The target was an antibiotic biosynthesis monooxygenase from the Terrabacteria group.

Target sequence: MGFRRAPLNDLYTHGRWVVKEGAQEKLRAAWQEFAEWTSENVPGAIPGQARLLEDLDDPRVFYSFGPWESLEAIAAWRANPGFQERIGRIREVLDSVETHTLRTVVAR

Starting minibinder sequence: MFTRELALKLVRLALEAAREELGIDYPVDDSDIDFTMRKKGGNYVVEFTVDGDSFEVWYNPNRGRLYVIFTSPDGEEELFVKDNAD

Computed backbone of the complex, before any changes:
């Protein structure tokens, strides 16, 4: 009937975002638009589960994560022109960004 | 247009997913299920609980893509996907 199972808590993308001084609000807004665009336009991005977190020990640092159906979906996301366009705009308010592709090895 | 009629269709699709993928048939009339509905960006979201099982349904009306996130009372989670939900 057209339903399939997919892993929910298996694959994640992760980012460490270091904003330029005073750019916290700009990052929050841009990341929100990026996450909404992703959920609307990128197959395999599991919706409603992505988070952007502020580092309470360092006010210029943020962490993001979000789950994905497959490695293929993550690769397609990073190759998407919309991803490159948005990341390019976000970099304007960053000192650095570091990204990772992660697999769950322990879940409680 | 995210109407209550459409939201009820999403509830029915979520129950179909549980039936097809988990073999669960709930002994309730679809019209008796209490659900919430909201929009989040371009997605329609429906949430409900039936017989202790929780469902969070995400539907993209522009792409026809449907996600059903199922959580049992003991915390087991499942994800069901319909790539072209009309």
């Amino acid at each position: 009937m057209g339903f399939r199972r997919a892993p929910l808590n298996d694959l994640y993308t992760h980012g460490r975002w270091v904003v330029k001084e005073g750019a916290q609000e700009k990052l929050r807004a841009a990341w929100q638009e990026f996450a909404e665009w992703t959920s609307e336009n990128v197959p395999g991005a599991i919706p409603g589960q992505a988070r952007l977190l502020e580092d309470l020990d360092d006010p210029r640092v943020f962490y993001s994560f979000g789950p994905w159906e497959s490695l293929e979906a993550i690769a397609a996301w990073r190759a998407n022109p919309g991803f490159q366009e948005r990341i390019g705009r976000i970099r304007e308010v960053l000192d650095s960004v570091e990204t990772h592709t992660l697999r769950t090895v322990v879940a409680r | 247009m995210f109407t209550r009629e459409l939201a009820l269709k999403l509830v029915r699709l979520a129950l179909e997913a549980a039936r097809e993928e988990l073999g669960i048939d709930y002994p309730v009339d679809d019209s008796d299920i209490d659900f919430t509905m909201r929009k989040k960006g371009g997605n329609y979201v429906v949430e409900f609980t039936v017989d202790g099982d929780s469902f969070e349904v995400w539907y993209n009306p522009n792409r026809g893509r449907l996600y059903v996130i199922f959580t049992s009372p003991d915390g087991e989670e499942e994800l069901f996907v319909k790539d072209n939900a009309d």

All structures were computed, and every effect on binding was inferred from those predicted complexes rather than measured.

The first design carried the binder mutation Y67->W and came out behind the starting sequence in the prediction. On strand 4, the tyrosine had hydrogen-bonded to the backbone of target G44 and A45 and to the E69 side chain, while resting against I46, P47 and E69. Tryptophan kept only the P47 contact and the bond to E69. The larger ring probably fitted this target loop less well, and the starting design remained the running best.

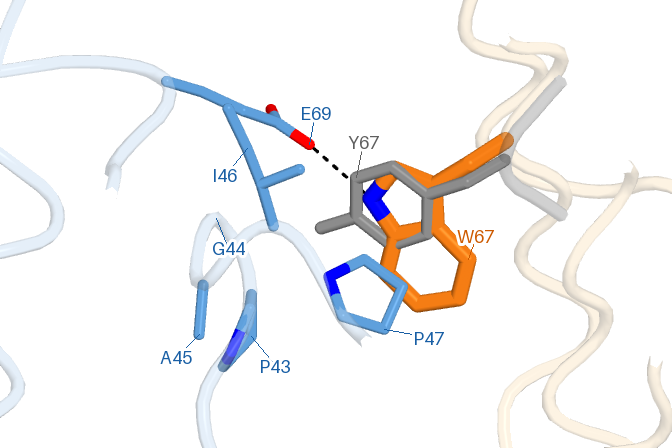
Y67->W beside target P43 to P47 and E69, with the old side chain in gray, the new one in orange and target residues in blue. Throughout, dashed lines are the polar contacts of just the one model drawn; the description keeps to bonds found in a majority of the models.

With E56->F, F80->N and V81->L together, the design fell far behind, and no reliable binding arrangement was predicted. Binder E56 had only grazed target Q49, but on strand 5, F80 had lain against target R5, and V81 had paired backbones with R4 and touched its side chain. Disturbing this strand pairing was a plausible cause, although no single mutation could be blamed.

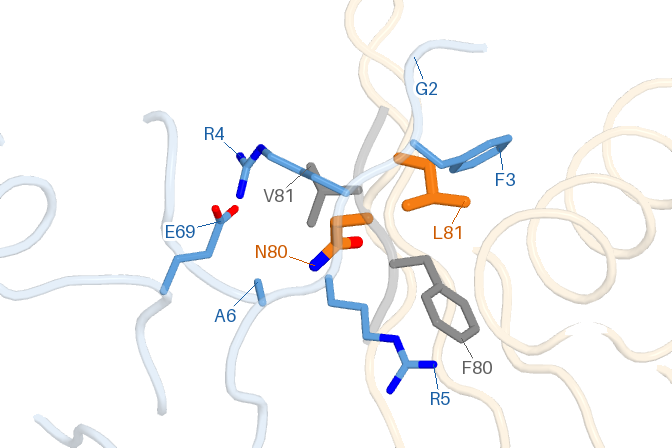
V81->L and F80->N near target G2 to A6, overlaid on the earlier design's pose.

The single mutation R63->L came out ahead in the prediction. In this binder loop, arginine had hydrogen-bonded to target N41 and the backbone of E40. Leucine gave up those bonds but sat against both N41 and P43, while binder N62 took over the bonding to E40 and N41, and binder N60 gained a bond to the backbone of target S39. The loop thus appeared to add nonpolar contact with a proline without leaving its polar partners unsatisfied. This design became the running best.

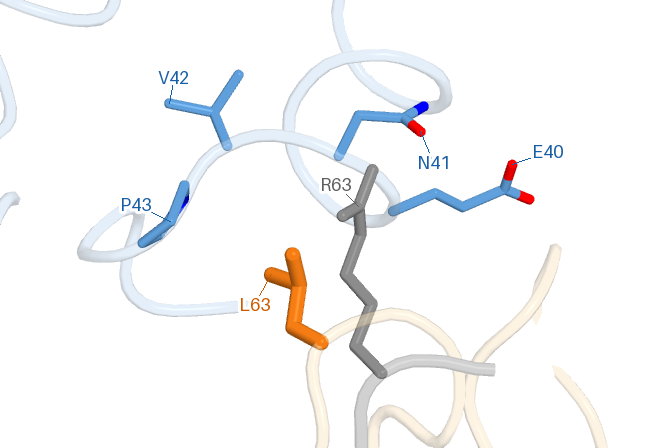
R63->L beside target E40, N41, V42 and P43.

Combining E78->R, L79->E and D83->M put the design far behind, with no dependable complex predicted. Binder E78 and D83 had formed salt bridges with target R5 and R4, respectively, and L79 had nestled among target A6, L8 and I46. The mutations removed both acidic partners, set a positive charge near R5 and brought a negative one to a hydrophobic patch. Any of these could have contributed.

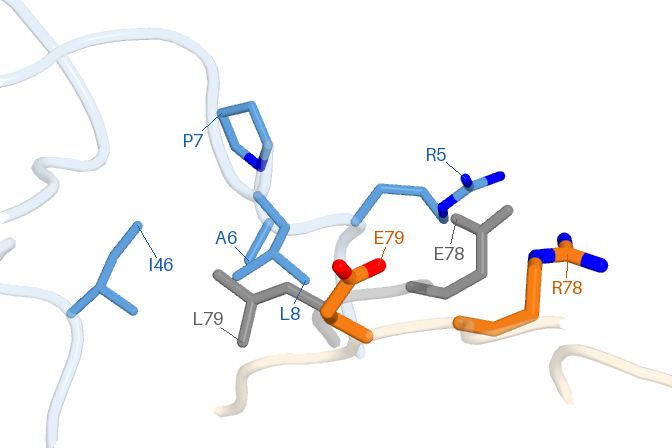
L79->E and E78->R near target R5 to L8 and I46.

A design with N60->S, L63->A and E78->Q also finished far behind and lacked a credible bound pose. Binder N60 had bonded to the backbone of target S39 and E40, L63 had covered N41 and P43, and E78 had paired with R5. Shortening the first two side chains and neutralizing the third may have weakened separate parts of the interface at once.

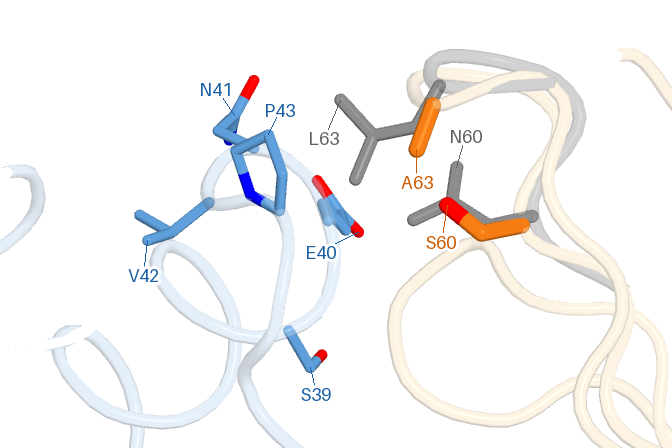
L63->A and N60->S near target S39 to P43, overlaid on the earlier design's pose.

G42->K, V57->A and I69->F together moved the design ahead in the prediction. In the running best, binder G42 had scarcely reached target E40, whereas lysine lay against it and bonded to it through the binder backbone. On strand 4, I69 had only brushed target L8, P47 and Q49, while phenylalanine settled onto L8, I46 and P47, a nonpolar surface suited to an aromatic ring. Position 57 made no consistent target contact in either form.

Elsewhere, binder E20 engaged target M1 and G2, while binder V68 and F80 lost touch with target F3, and binder E77 with L8. The gain could not be assigned to one mutation, and all three were carried into the new running best.

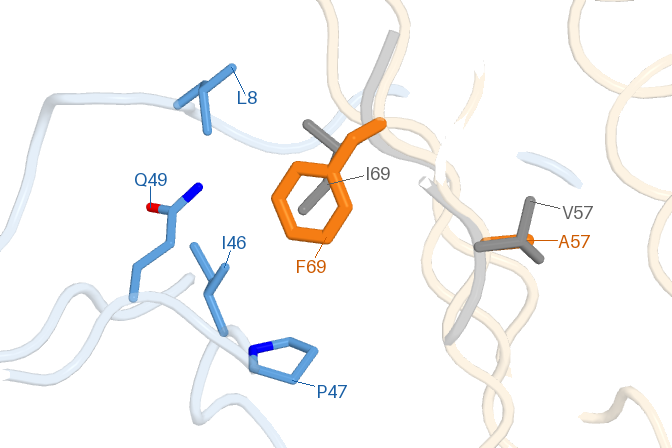
I69->F and V57->A, shown with target L8, I46, P47 and Q49.

E20->L left the prediction about level with the running best and was not kept. On helix 1, the glutamate had touched target M1 and hydrogen-bonded to the backbone of M1 and G2. Leucine made only glancing contact with target F3, suggesting that the bonds to the very start of the target chain mattered little.

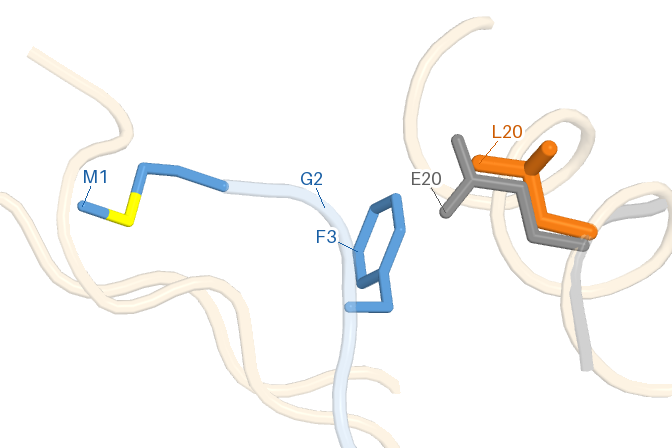
E20->L beside target M1, G2 and F3.

The combination of W58->F, L63->S and E77->Y came out behind. On strand 3, phenylalanine preserved the tryptophan's contacts with target P47 and G48, but serine lost the leucine's hold on N41 and P43. Y77 exchanged a hydrogen bond to target N9 for contact with L8, and binder E20 released target M1 and G2. Reduced cover over P43 was one possible cause, but it was not tested alone.

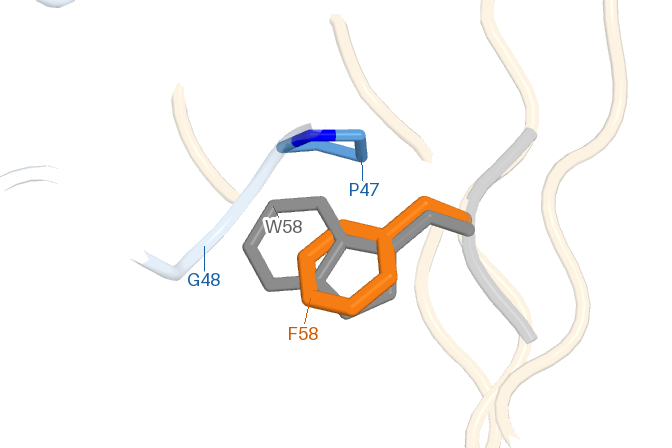
W58->F beside target P47 and G48.

On its own, W58->K placed the design behind the running best. Lysine still reached target P47 but no longer G48. Binder N60 also lost its close fit against target E40, and binder E20 its bond to G2. A broad, flat ring probably covered the proline and glycine better than a flexible, charged chain could.

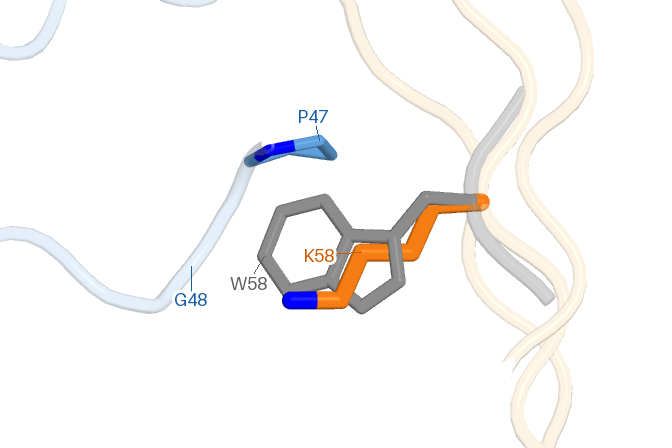
W58->K beside target P47 and G48.

The prediction for E21->L was essentially unchanged, so the glutamate stayed. This helix 1 residue had touched target F3 and made both a salt bridge and a backbone hydrogen bond with R5. Leucine kept the backbone bond and lay along F3, R4 and R5. Contact with the aliphatic parts of the arginines may have offset the lost charge pair.

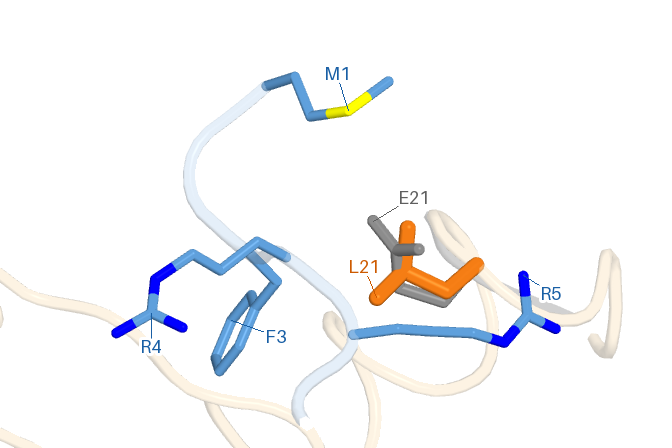
E21->L near target M1, F3, R4 and R5.

E20->V likewise finished about even with the running best and was not adopted. Valine dropped the glutamate's bonds to target M1 and G2 and leaned on F3 instead. Together with the leucine result, this indicated a tolerant position.

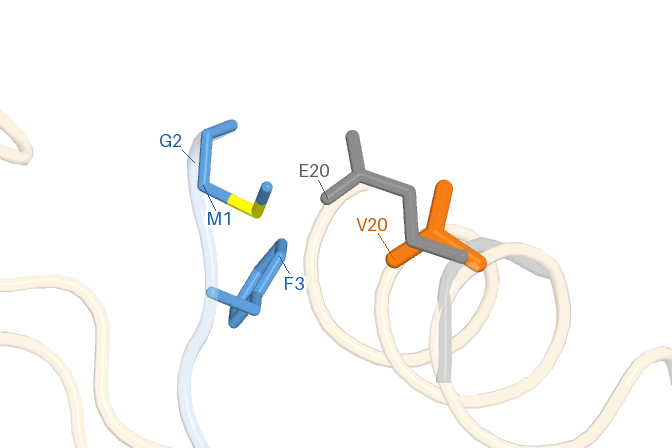
E20->V beside target M1, G2 and F3.

Introducing A17->L, E21->G and Y67->R left the design far behind in the prediction. L17 touched target F3, as alanine had, but G21 lost both F3 and the salt bridge to R5, and binder E16 also lost F3. R67 kept the bond to the backbone of target A45 and the P47 contact, and formed a salt bridge with E69, but no longer rested on I46 or E69. Binder N43 lost its bond to target S39. Thinner packing at both sites, perhaps with glycine loosening helix 1, may have outweighed the new charge pair.

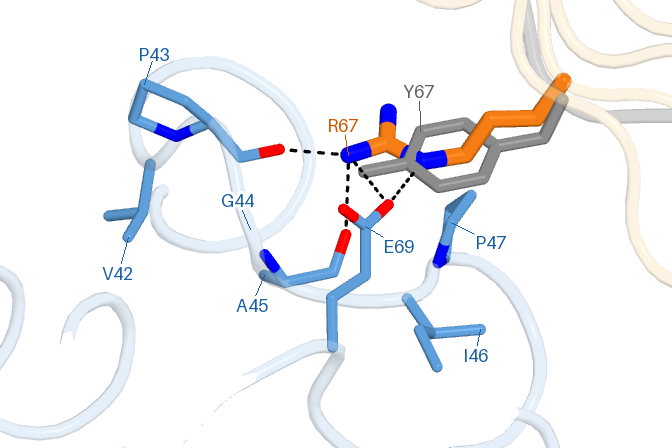
Y67->R beside target V42 to P47 and E69.

A design carrying N60->K, Y67->V and L79->I came out roughly level and did not replace the running best. V67 retained only the tyrosine's contact with target P47. K60, however, bonded to the backbone of target S39 and A45, rather than S39 and E40, and also reached P47. I79 reproduced the leucine's backbone pairing with target A6 and its contacts with A6, L8 and I46. The lysine may have filled part of the tyrosine's role, so the result did not show that Y67 was dispensable on its own.

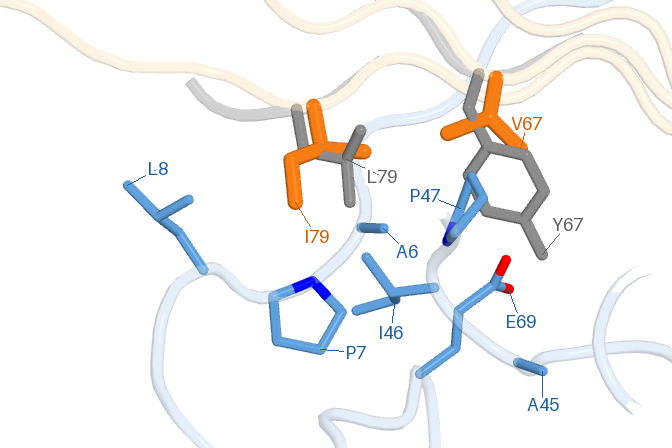
L79->I and Y67->V near target A6 to L8, A45 to P47 and E69.

K42->G, N43->Y and E77->R sent the design far behind, and the prediction did not settle on a trustworthy pose. Binder K42 had engaged target E40, N43 on strand 2 had bonded to the backbone of S39, and E77 had bonded to N9. Removing one side chain and enlarging its neighbor may have disrupted the fit against the target helix, while arginine reversed the charge near N9.

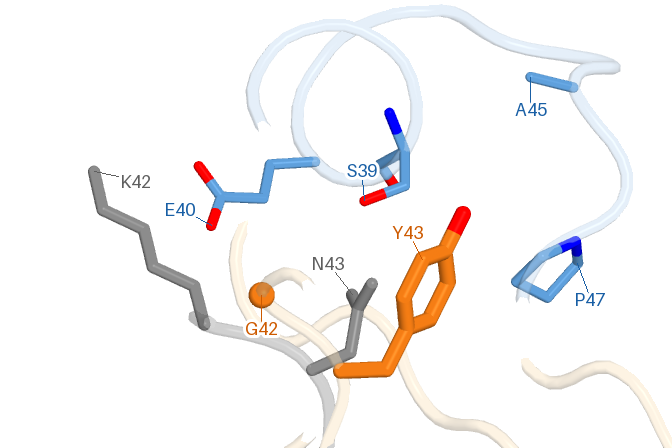
N43->Y and K42->G near target S39, E40, A45 and P47, overlaid on the earlier design's pose.

The prediction put E20->N, E21->Q and L79->R far behind as well. N20 had no lasting target contact, and Q21 traded the salt bridge with target R5 for a bond to the backbone of F3. R79 kept the backbone pairing with target A6, but its side chain touched only L8, leaving A6 and I46. Binder F69 also lost L8, and binder E77 lost its bond to N9, although binder K40 gained a salt bridge with target E36. Since positions 20 and 21 had tolerated other substitutions, a charge in the hydrophobic patch was the likeliest cause, though an unproven one.

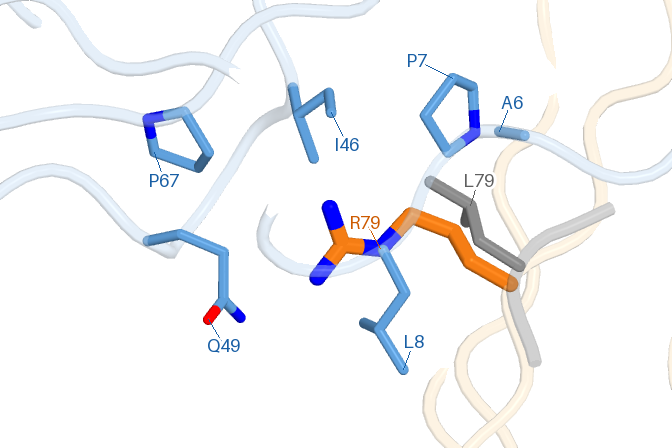
L79->R near target A6 to L8, I46 and Q49.

With K42->G, F69->I and K82->L, the design came out far behind and gave no convincing complex. The first two mutations restored starting residues that had made little contact with target E40 and the L8 patch, respectively. The third replaced a strand 5 lysine that had lain against target F3. Their separate effects could not be resolved.

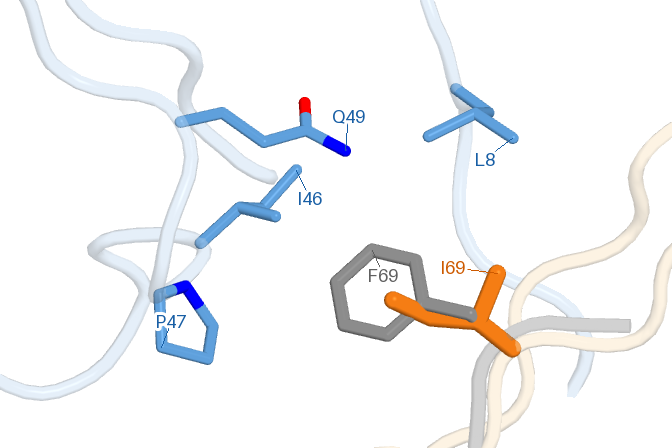
F69->I near target L8, I46, P47 and Q49, overlaid on the earlier design's pose.

E21->H, E77->N and V81->T together trailed the running best. H21 touched target F3 and R4 and bonded to the F3 backbone, but lost both links to R5. The shorter N77 lost the bond to target N9 and only skimmed L8. T81 kept the backbone pairing with target R4, replacing nonpolar contact with a hydrogen bond. Binder N43, N60 and N62 also lost contacts with target S39 to N41, so the new polar bonds apparently did not cover the scattered losses.

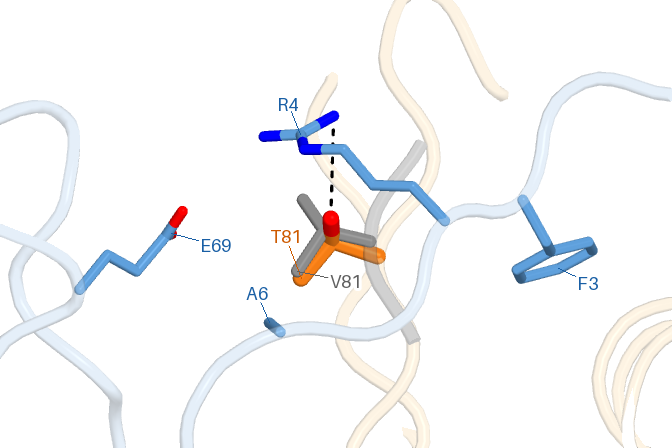
V81->T near target F3, R4, A6 and E69.

A design combining E20->V, Y67->W and K82->Q ended far behind in the prediction. V20 made no stable target contact. W67 again kept target P47 and the bond to E69 while losing A45 and I46, whereas Q82 kept F3 and added contact with M1, including a bond to its backbone. Binder N43 and N60 lost contacts with target S39 and E40. The earlier single mutations pointed to tryptophan more than valine, but the contacts did not clearly explain the size of the drop.

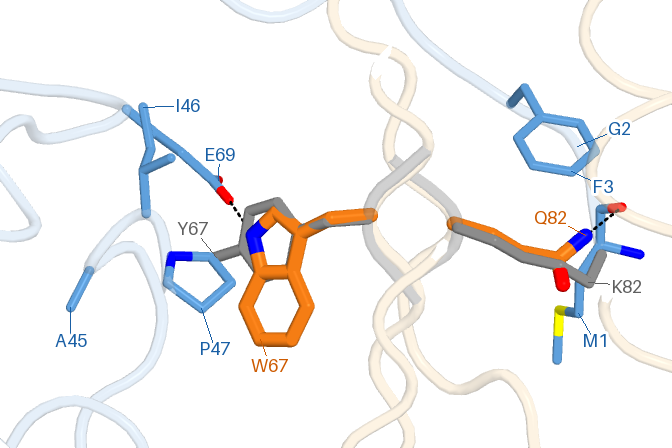
Y67->W and K82->Q near target M1 to F3, A45 to P47 and E69.

K42->G, L63->Y and F69->I came out behind the running best. G42 hardly met target E40, and I69 merely grazed L8, P47 and Q49, losing I46. Y63 stayed on target P43 but shifted from N41 to V42. Binder G41 gained backbone bonds to target S39 and E40, while binder N43 lost its bond to S39. The result supported a benefit from K42, F69 or both, although the change at position 63 prevented a clean test.

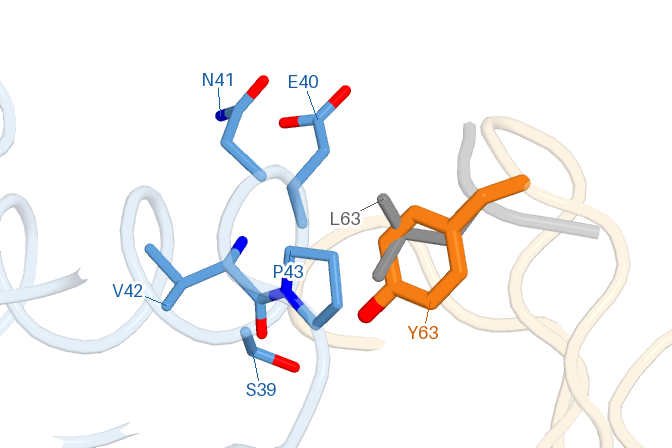
L63->Y beside target S39 to P43.

The best design overall carried G42->K, V57->A, R63->L and I69->F. It came out far ahead of the starting design in the prediction, with a confidently modelled interface.

Final sequence: MFTRELALKLVRLALEAAREELGIDYPVDDSDIDFTMRKKGKNYVVEFTVDGDSFEAWYNPNLGRLYVFFTSPDGEEELFVKDNAD

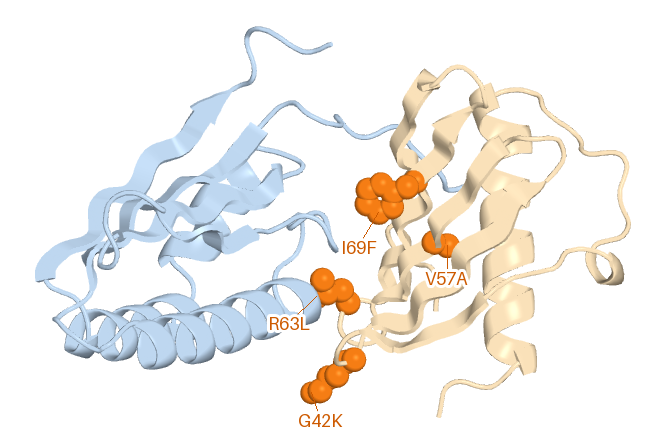
The final complex, with the target in pale blue, the binder in pale orange and side chains that differ from the start as orange spheres.

The predictions favored a binder that paired strand 5 with the target's N-terminal segment, through the backbones of binder L79 and V81, and supplied acidic partners for target R5 and R4 at E78 and D83. Helix 1, L66 and K82 of the binder surrounded target F3. The target patch of L8, I46 and P47 was best served by nonpolar side chains: leucine, or possibly isoleucine, at binder position 79, and phenylalanine at 69. Binder W58 covered target P47 and G48, and Y67 combined ring contact with bonds to target A45 and E69. At the end of the target helix, the preferred arrangement was leucine at binder position 63 against target P43, with N43, N60 and N62 bonding to target S39 to N41 and K42 lying along E40.

Binder positions 20 and 21 accepted leucine with little predicted change. The clearest substitutions to avoid were tryptophan at 67 and lysine at 58, each of which fell behind alone. The predictions also disfavored designs with a charge at 79, a small residue at 63, a neutral or positive residue at 78, or the starting residues restored at 42 and 69, although that evidence came only from combined mutations.